This story begins with a minibinder of 76 residues, modelled against a DUF1934 domain-containing protein from Clostridium.

Target sequence: MRVFQLKKDNEYYVDQDIFNMKIERVNKINCITIDNPVQNNCLCVLNHLVCKSEENKNTAHLIITDDDKQLKDTVTFGGLAIGYKYDKGEPLDNLEIDIVNIDINREIDMLEKYSLIILPGGNIQIKLEEPQEKMSLRISVGKENI

Starting binder: MEELIKEIEEEIKKIDNPSVKEVAEQALLIAVKLNDEEALESLLEALQNKDIEVSEDGVIKIKLRMSGGYILEYVN

The two are predicted to dock like this:
Amino acid sequence: MRVFQLKKDNEYYVDQDIFNMKIERVNKINCITIDNPVQNNCLCVLNHLVCKSEENKNTAHLIITDDDKQLKDTVTFGGLAIGYKYDKGEPLDNLEIDIVNIDINREIDMLEKYSLIILPGGNIQIKLEEPQEKMSLRISVGKENI
Amino acid sequence: MEELIKEIEEEIKKIDNPSVKEVAEQALLIAVKLNDEEALESLLEALQNKDIEVSEDGVIKIKLRMSGGYILEYVN
């Protein structure tokens, strides 16, 4: 897999951009994907991944995968492809690195105690135990050209 | 810093396990692009001492010191 943890109490200093996303869908989703495309010429430092559930309590699984399935309706930010989906099945080649409980209308940083370094071809997923229609996500990412 | 990179590249060539070799190459790339000499030194030390572990489950363990007291760790 093409992801490293950088363990610290504070964020690793890089020049970083903040991406805010609000999901409001007619159909529920249960997975948010953050992909550094294999053809990208950058290394990404993900310092914060702040989420908030607007409807219900939930449990989020932070997953790293080699699954390079093409996603529809992605948004590109800082070279990362960010998408969401409803997925009943799990790829066999994934690794759960954390589990985070999400309270209603409270922000929680899934990367409170570490940053993630995502190399080209690296993919992370936020898998929700309960499908949701509404969710807020704030992503703090730094980027270094390769 | 270029001398450290060359030494690390020579040590990586000695690695037989393709998965371990790839992870070491990824760690080198990170240390170079973040311009972190302590990470380069830590990587060279780990390679020379054969401190990159592969558990019975095939899990690759690599931990590197970085500048500022941070720890870089491969995610399996």

The binder uses two surfaces. Its second helix lays A27 and I30 over a greasy patch of the target that includes F4, L43, I117 and L119, while E22 forms a salt bridge with the target's R2. Its third strand runs beside the target strand holding V3 to K7: the backbones of binder I71, E73 and V75 hydrogen-bond to those of target K7, Q5 and V3. Between these anchors, binder L72 reaches target F4 and L6, and the side chain of Y74 hydrogen-bonds to the backbone of M1.

Everything said here about structure or binding was computed; none of it was measured. Each variant is compared with the reference, meaning the best design so far.

## Variant 1: Y70→W and V75→L

Y70, on strand 3, lay against target K8 and Y12. V75, in the loop just after that strand, touched V3, F4, Q5 and I64 as well as making its backbone bond. The variant came out ahead in the prediction and became the reference. W70 spread across L6, K7, K8, N10, E11 and Y12, and L75 kept its contacts while adding I97. Both larger side chains probably cover more of the target, but the gain can't be divided between them.

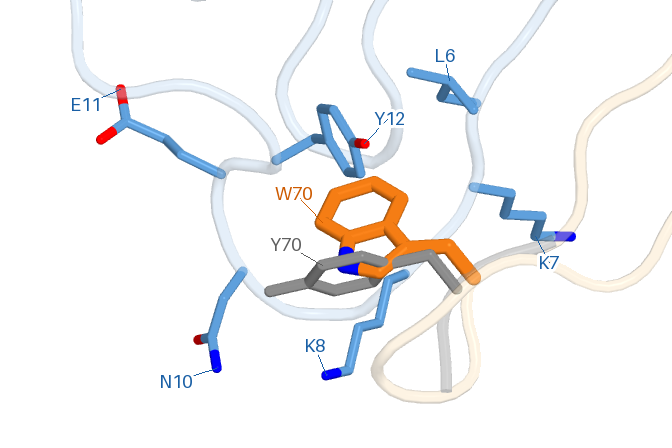
Y70→W near target L6, K7, K8, N10, E11 and Y12, with the old side chain in gray, the new one in orange and the target's residues in blue. Only one of the repeated predictions is pictured each time, with dashes for its possible hydrogen bonds; only those that persist from model to model count as bonds in the text.

## Variant 2: V23→T

V23 sits on helix 2, where it only grazed target F4. Predicted affinity was far lower with threonine, and the model settled on no reliable placement for the variant. The reference stood. Threonine is close to valine in size but carries a polar hydroxyl, which may be unwelcome in a greasy setting. So slight a contact doesn't explain so large a drop.

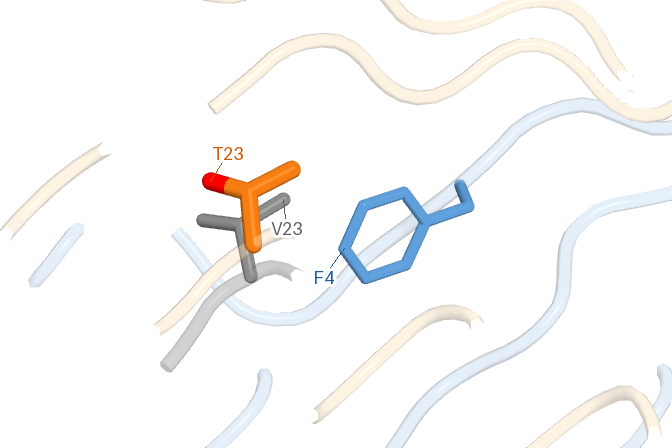
V23→T on helix 2, with target F4.

## Variant 3: L75→I

L75, now part of the reference, touched V3, F4, Q5, I64 and I97 beside its backbone bond to V3. This variant scored below the reference, which was kept. I75 held the backbone bond and most of the contacts but lost I64. Leucine and isoleucine are equally greasy, so the difference is likely one of shape: the branch sits in a different place.

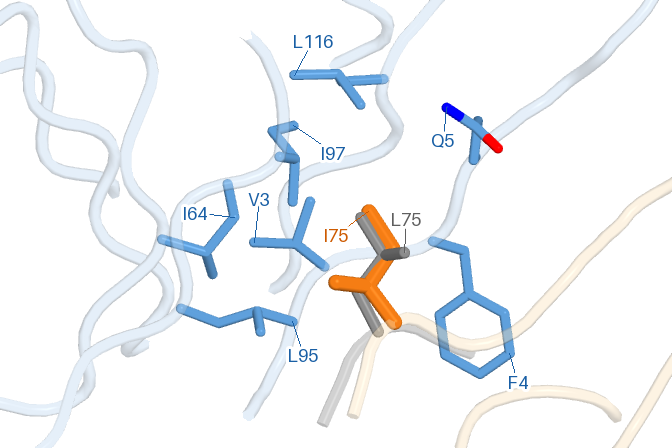
L75→I, with target V3, F4, Q5, I64, L95, I97 and L116.

## Variant 4: D36→R and N76→W

D36 lies in a loop and had no steady contact with the target. N76, at the very end of the chain, brushed M1 and L95. The pair was much less likely to bind, by the model, and its pose could not be trusted, so the reference stayed. One mutation reverses a charge and the other adds a bulky aromatic ring; the contacts don't show which did the harm.

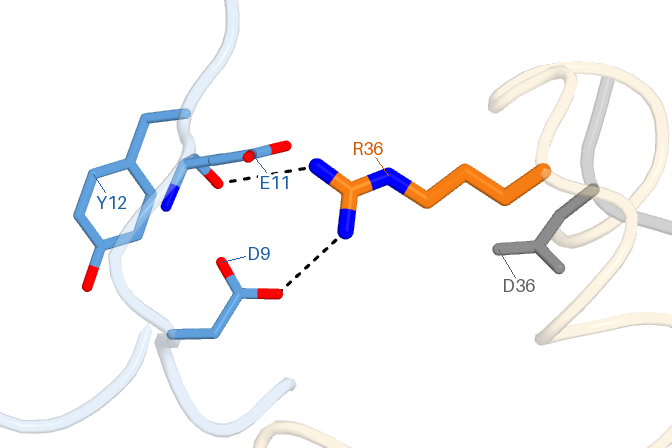
D36→R, with target D9, E11 and Y12.

## Variant 5: L29→F and E73→A

L29, on helix 2, rested against target I146. E73, on strand 3, paired its backbone with that of Q5. With both mutations the modelled interface deteriorated badly, leaving no dependable pose and the reference unchanged. Phenylalanine may be too bulky beside I146, while alanine removes a negative charge near the target's lysines, but the two effects were never separated.

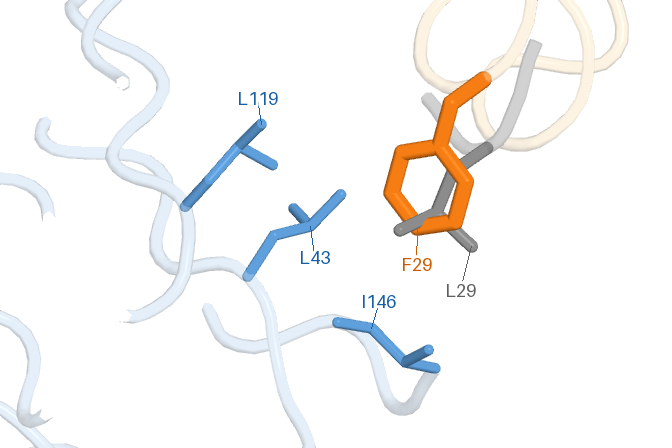
L29→F, with target L43, L119 and I146.

## Variant 6: W70→K

W70 was the broad tryptophan from the first variant, covering L6, K7, K8, N10, E11 and Y12. Lysine in its place scored above the reference and was carried forward. K70 touched only L6, so contact count doesn't account for the gain. Much of this part of the target is polar or charged, and a lysine may simply be more at ease there, partly in water, than a large aromatic.

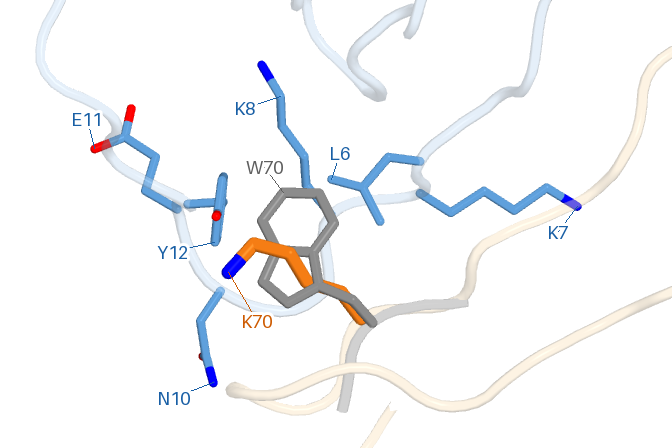
W70→K, with target L6, K7, K8, N10, E11 and Y12.

## Variant 7: I71→T

I71 is the strand 3 residue whose backbone bonds to that of target K7. The prediction hardly moved, and the reference was retained. T71 kept the backbone bond, though the salt bridge between binder E73 and target K7 disappeared. Since the steady contact here belongs to the backbone, the side chain probably has some freedom.

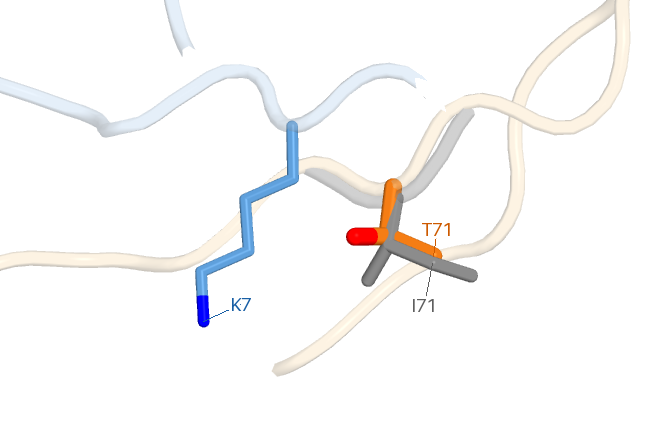
I71→T, with target K7.

## Variant 8: M66→R, L72→N and N76→E

M66, on strand 2, touched target L6. L72, on strand 3, covered F4 and L6, and N76 brushed M1 and L95. Predicted affinity fell steeply for the trio, without a trustworthy pose, and the reference held. Two greasy residues facing greasy ones had become polar or charged, a likely mismatch, though no single mutation can be blamed.

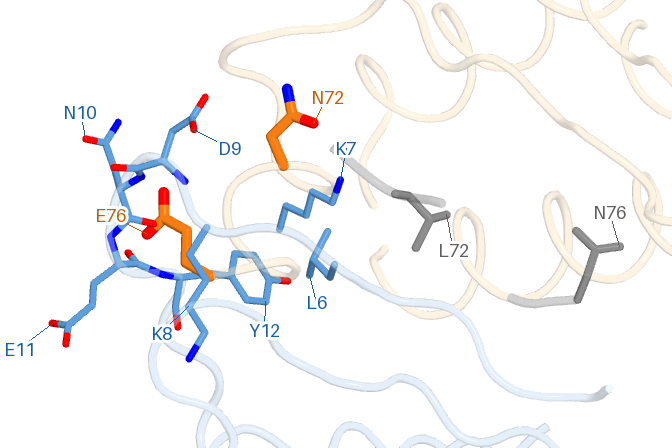
L72→N and N76→E, laid onto the earlier design's pose, with target L6, K7, K8, D9, N10, E11 and Y12.

## Variant 9: K33→A

K33, on helix 2, touched L43, N145 and I146, and its side chain hydrogen-bonded to the backbone of N145. Alanine came out ahead in the prediction and entered the reference. A33 kept only L43, but its neighbors gained: Q26 met R2, L29 met L119 and L34 met E144. A small side chain may let the helix settle better than a long, charged one.

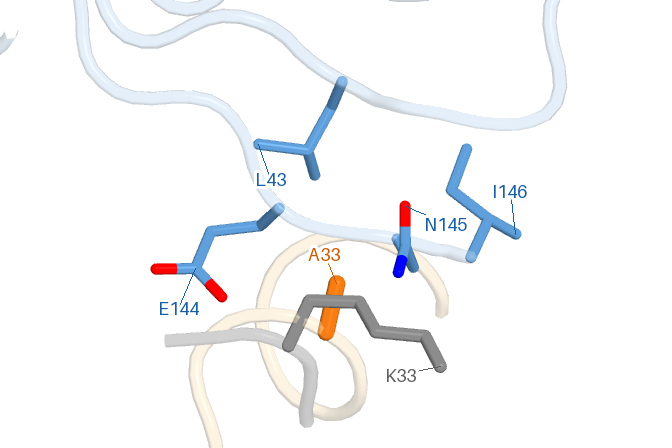
K33→A, with target L43, E144, N145 and I146.

## Variant 10: V23→L, L72→Y and E73→D

V23 still grazed F4, L72 covered F4 and L6, and E73 bonded through its backbone to Q5. Together these mutations made binding far less likely, by the model, which found no convincing pose. The reference remained. Tyrosine is bulkier and more polar than leucine, so it may fit poorly against F4 and L6, but the other two changes could share the blame.

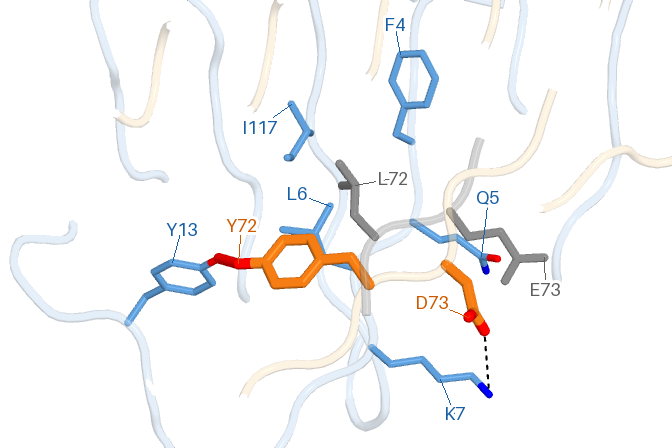
L72→Y and E73→D, with target F4, Q5, L6, K7, Y13 and I117.

## Variant 11: N76→F

N76 remained the chain's last residue, lightly touching M1 and L95. The variant fell behind in the prediction, and the reference was kept. F76 did gain a firmer hold on M1, but L75 lost its backbone bond to V3, and the contacts of L29 with L119 and of M66 with L6 went too. A bulky ring at the tail probably disturbs more than it adds.

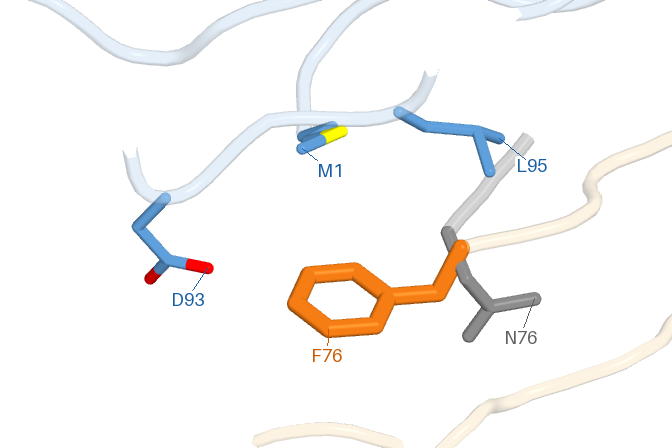
N76→F, with target M1, D93 and L95.

## Variant 12: E7→Q

E7, on helix 1, had no steady contact with the target. The result was roughly level with the reference, which stayed in place. Q7 made no steady contact either. Swapping a charged side chain for a neutral one of similar size probably matters little this far from the interface.

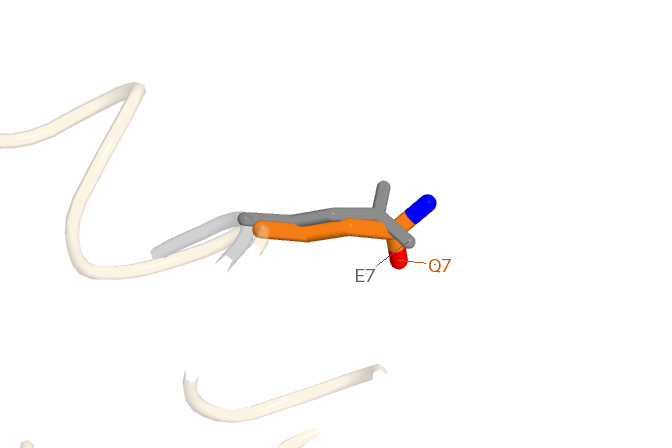
E7→Q, with no target residue close enough to be drawn.

## Variant 13: K13→E, L29→T and I62→L

K13, on helix 1, and I62, on strand 2, had no steady target contacts, while L29 touched L119 and I146. The modelled interface improved, and all three mutations joined the reference. T29 still met L119 and I146, L62 now grazed F4, and E13 remained clear of the target. The contacts barely changed, so they don't explain the gain or say which mutation earned it.

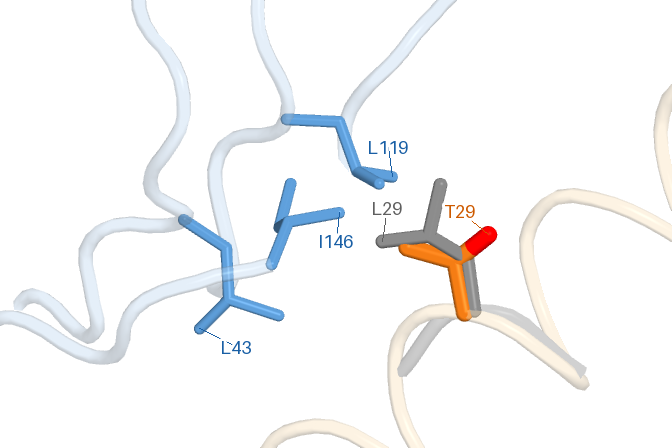
L29→T, with target L43, L119 and I146.

## Variant 14: I30→M

I30, on helix 2, touched F4, L43, I117 and L119. Predicted affinity was lower with methionine, and the reference stood. M30 held on to L43 and I117 but lost F4 and L119, despite small gains by A33 and L34 nearby. Methionine is greasy too, but its floppier chain may fill this patch less well.

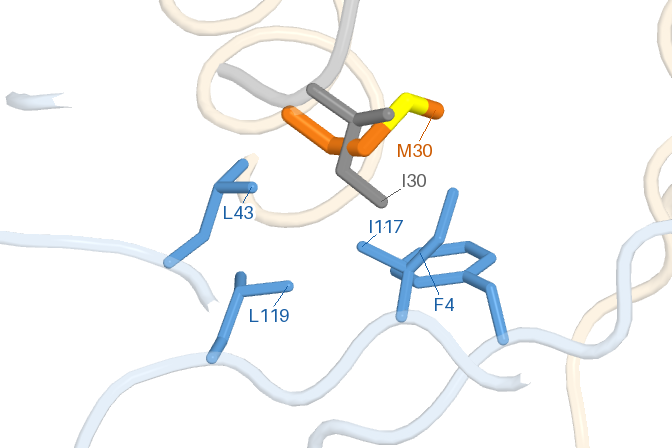
I30→M, with target F4, L43, I117 and L119.

## Variant 15: G68→F and I71→F

G68, in the loop before strand 3, grazed target D9, and I71 bonded through its backbone to K7. The pair scored far below the reference, which was retained, and gave no reliable pose. Two large rings may be hard to fit here, though either one might be the culprit.

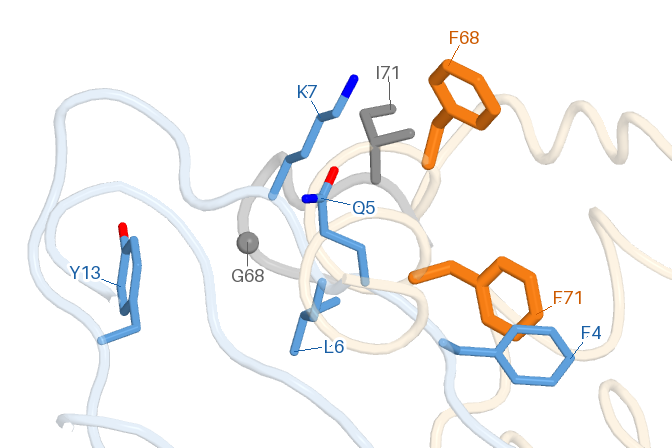
I71→F and G68→F, laid onto the earlier design's pose, with target F4, Q5, L6, K7 and Y13.

## Variant 16: I30→L, L72→I and L75→G

I30 covered F4, L43, I117 and L119; L72 covered F4 and L6; L75 touched V3, F4, Q5 and I64 and bonded to V3. The modelled interface collapsed in confidence, far behind the reference, which stayed. Glycine strips away a whole greasy side chain, a plausible cause, but the other two mutations also sat at central contacts.

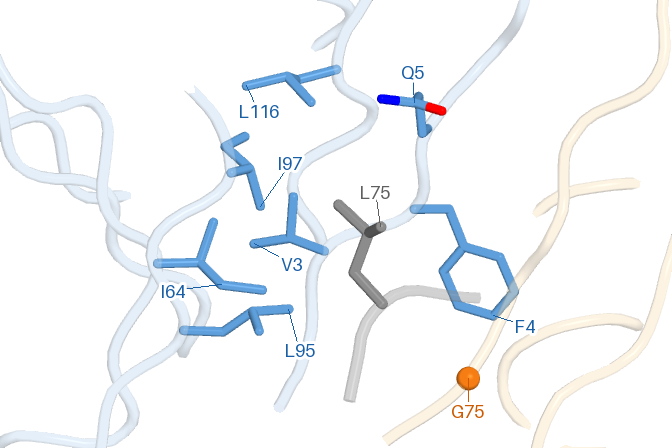
L75→G, laid onto the earlier design's pose, with target V3, F4, Q5, I64, L95, I97 and L116.

## Variant 17: A27→T, L34→Y and L75→Y

A27 rested on F4, L34 on E144, and L75 on V3, F4, Q5 and I64. The variant was less likely to bind, by the model, and the reference held. Y34 gained L43 and I117, but T27 only grazed F4 and Y75 did little more than brush L95, losing the bond to V3. Tyrosine's polar ring probably suits the greasy site of L75 poorly.

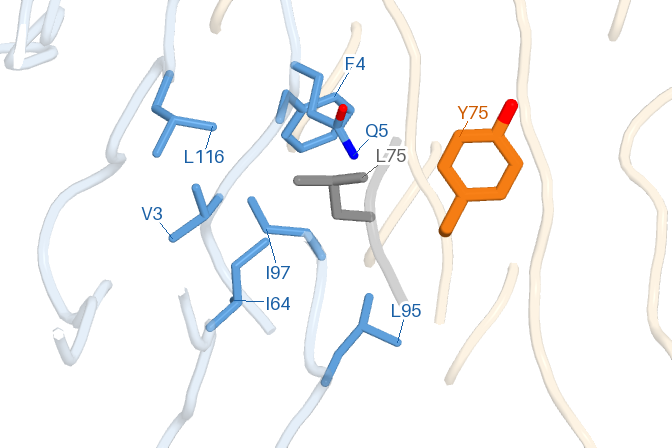
L75→Y, with target V3, F4, Q5, I64, L95, I97 and L116.

## Variant 18: L72→S and L75→W

L72 covered F4 and L6, and L75 kept its usual greasy contacts and backbone bond. Predicted affinity dropped sharply, and the reference was unchanged. S72 merely grazed Q5, W75 moved to M1, and the backbone bonds to V3 and K7 were both lost. Serine is probably too small and polar to replace leucine, but the tryptophan may be equally at fault.

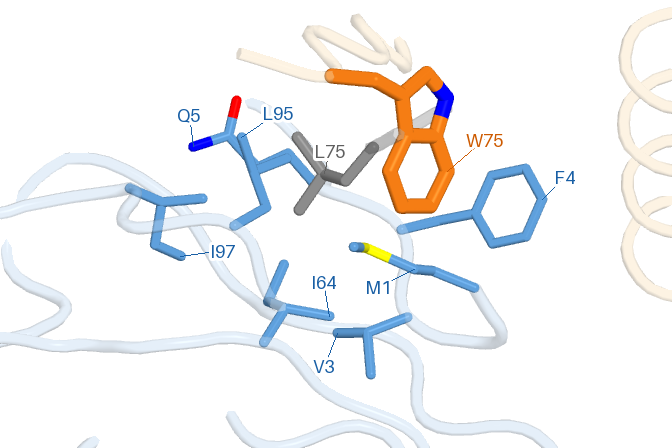
L75→W, with target M1, V3, F4, Q5, I64, L95 and I97.

## Variant 19: E22→Q and M66→Y

E22 made the salt bridge with R2, and M66 touched L6. The variant landed far behind in the prediction, leaving the reference as it was. Q22 lost R2, as expected once its charge was gone. Y66 still met L6, yet A27 lost F4, T29 lost L119 and L75 lost its bond to V3. The two mutations can't be told apart.

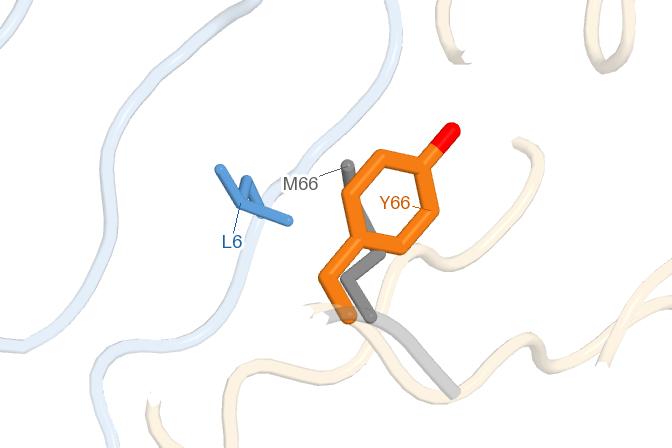
M66→Y, with target L6.

## The final design

The best design overall is therefore the reference set by variant 13, predicted to bind far better than the start. It carries K13→E, L29→T, I62→L, K33→A, Y70→K and V75→L.

Final binder: MEELIKEIEEEIEKIDNPSVKEVAEQALTIAVALNDEEALESLLEALQNKDIEVSEDGVIKLKLRMSGGKILEYLN

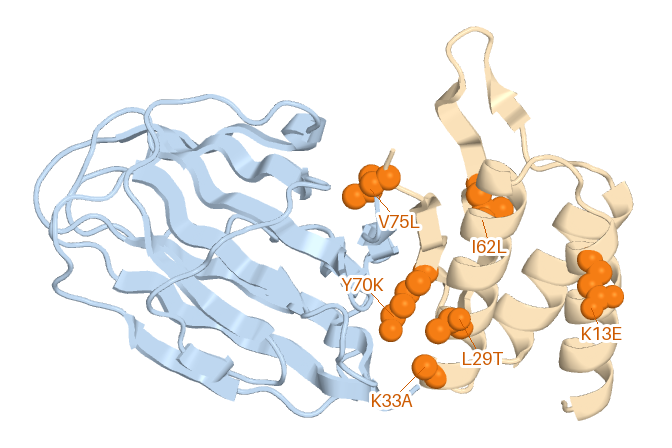
The whole final complex, with the target in pale blue, the binder in pale orange and the side chains that differ from the start as orange spheres.

## What this target wants from a binder

The predictions favor a greasy helix face and a strand paired with target V3 to K7. At 30, isoleucine beat methionine directly. At 75, leucine beat isoleucine directly, and variants with glycine, tyrosine or tryptophan there also lost, always in company. L72 and M66 look worth keeping against F4 and L6, though their replacements were only tested alongside other mutations.

Around that core, the predictions favor small alanine over lysine at 33 and lysine over tryptophan at 70. Glutamate at 22 offers R2 an opposite charge, though its loss was never tested alone. At 71 the backbone bond seems to matter more than the side chain, since threonine was tolerated. Valine at 23 is best left alone, even though it hardly meets the target.

What to avoid is polar groups in the greasy core and a bulky ring at the chain's end, where phenylalanine alone did harm. More contacts did not always mean a better prediction: lysine at 70 and alanine at 33 both touched less than what they replaced.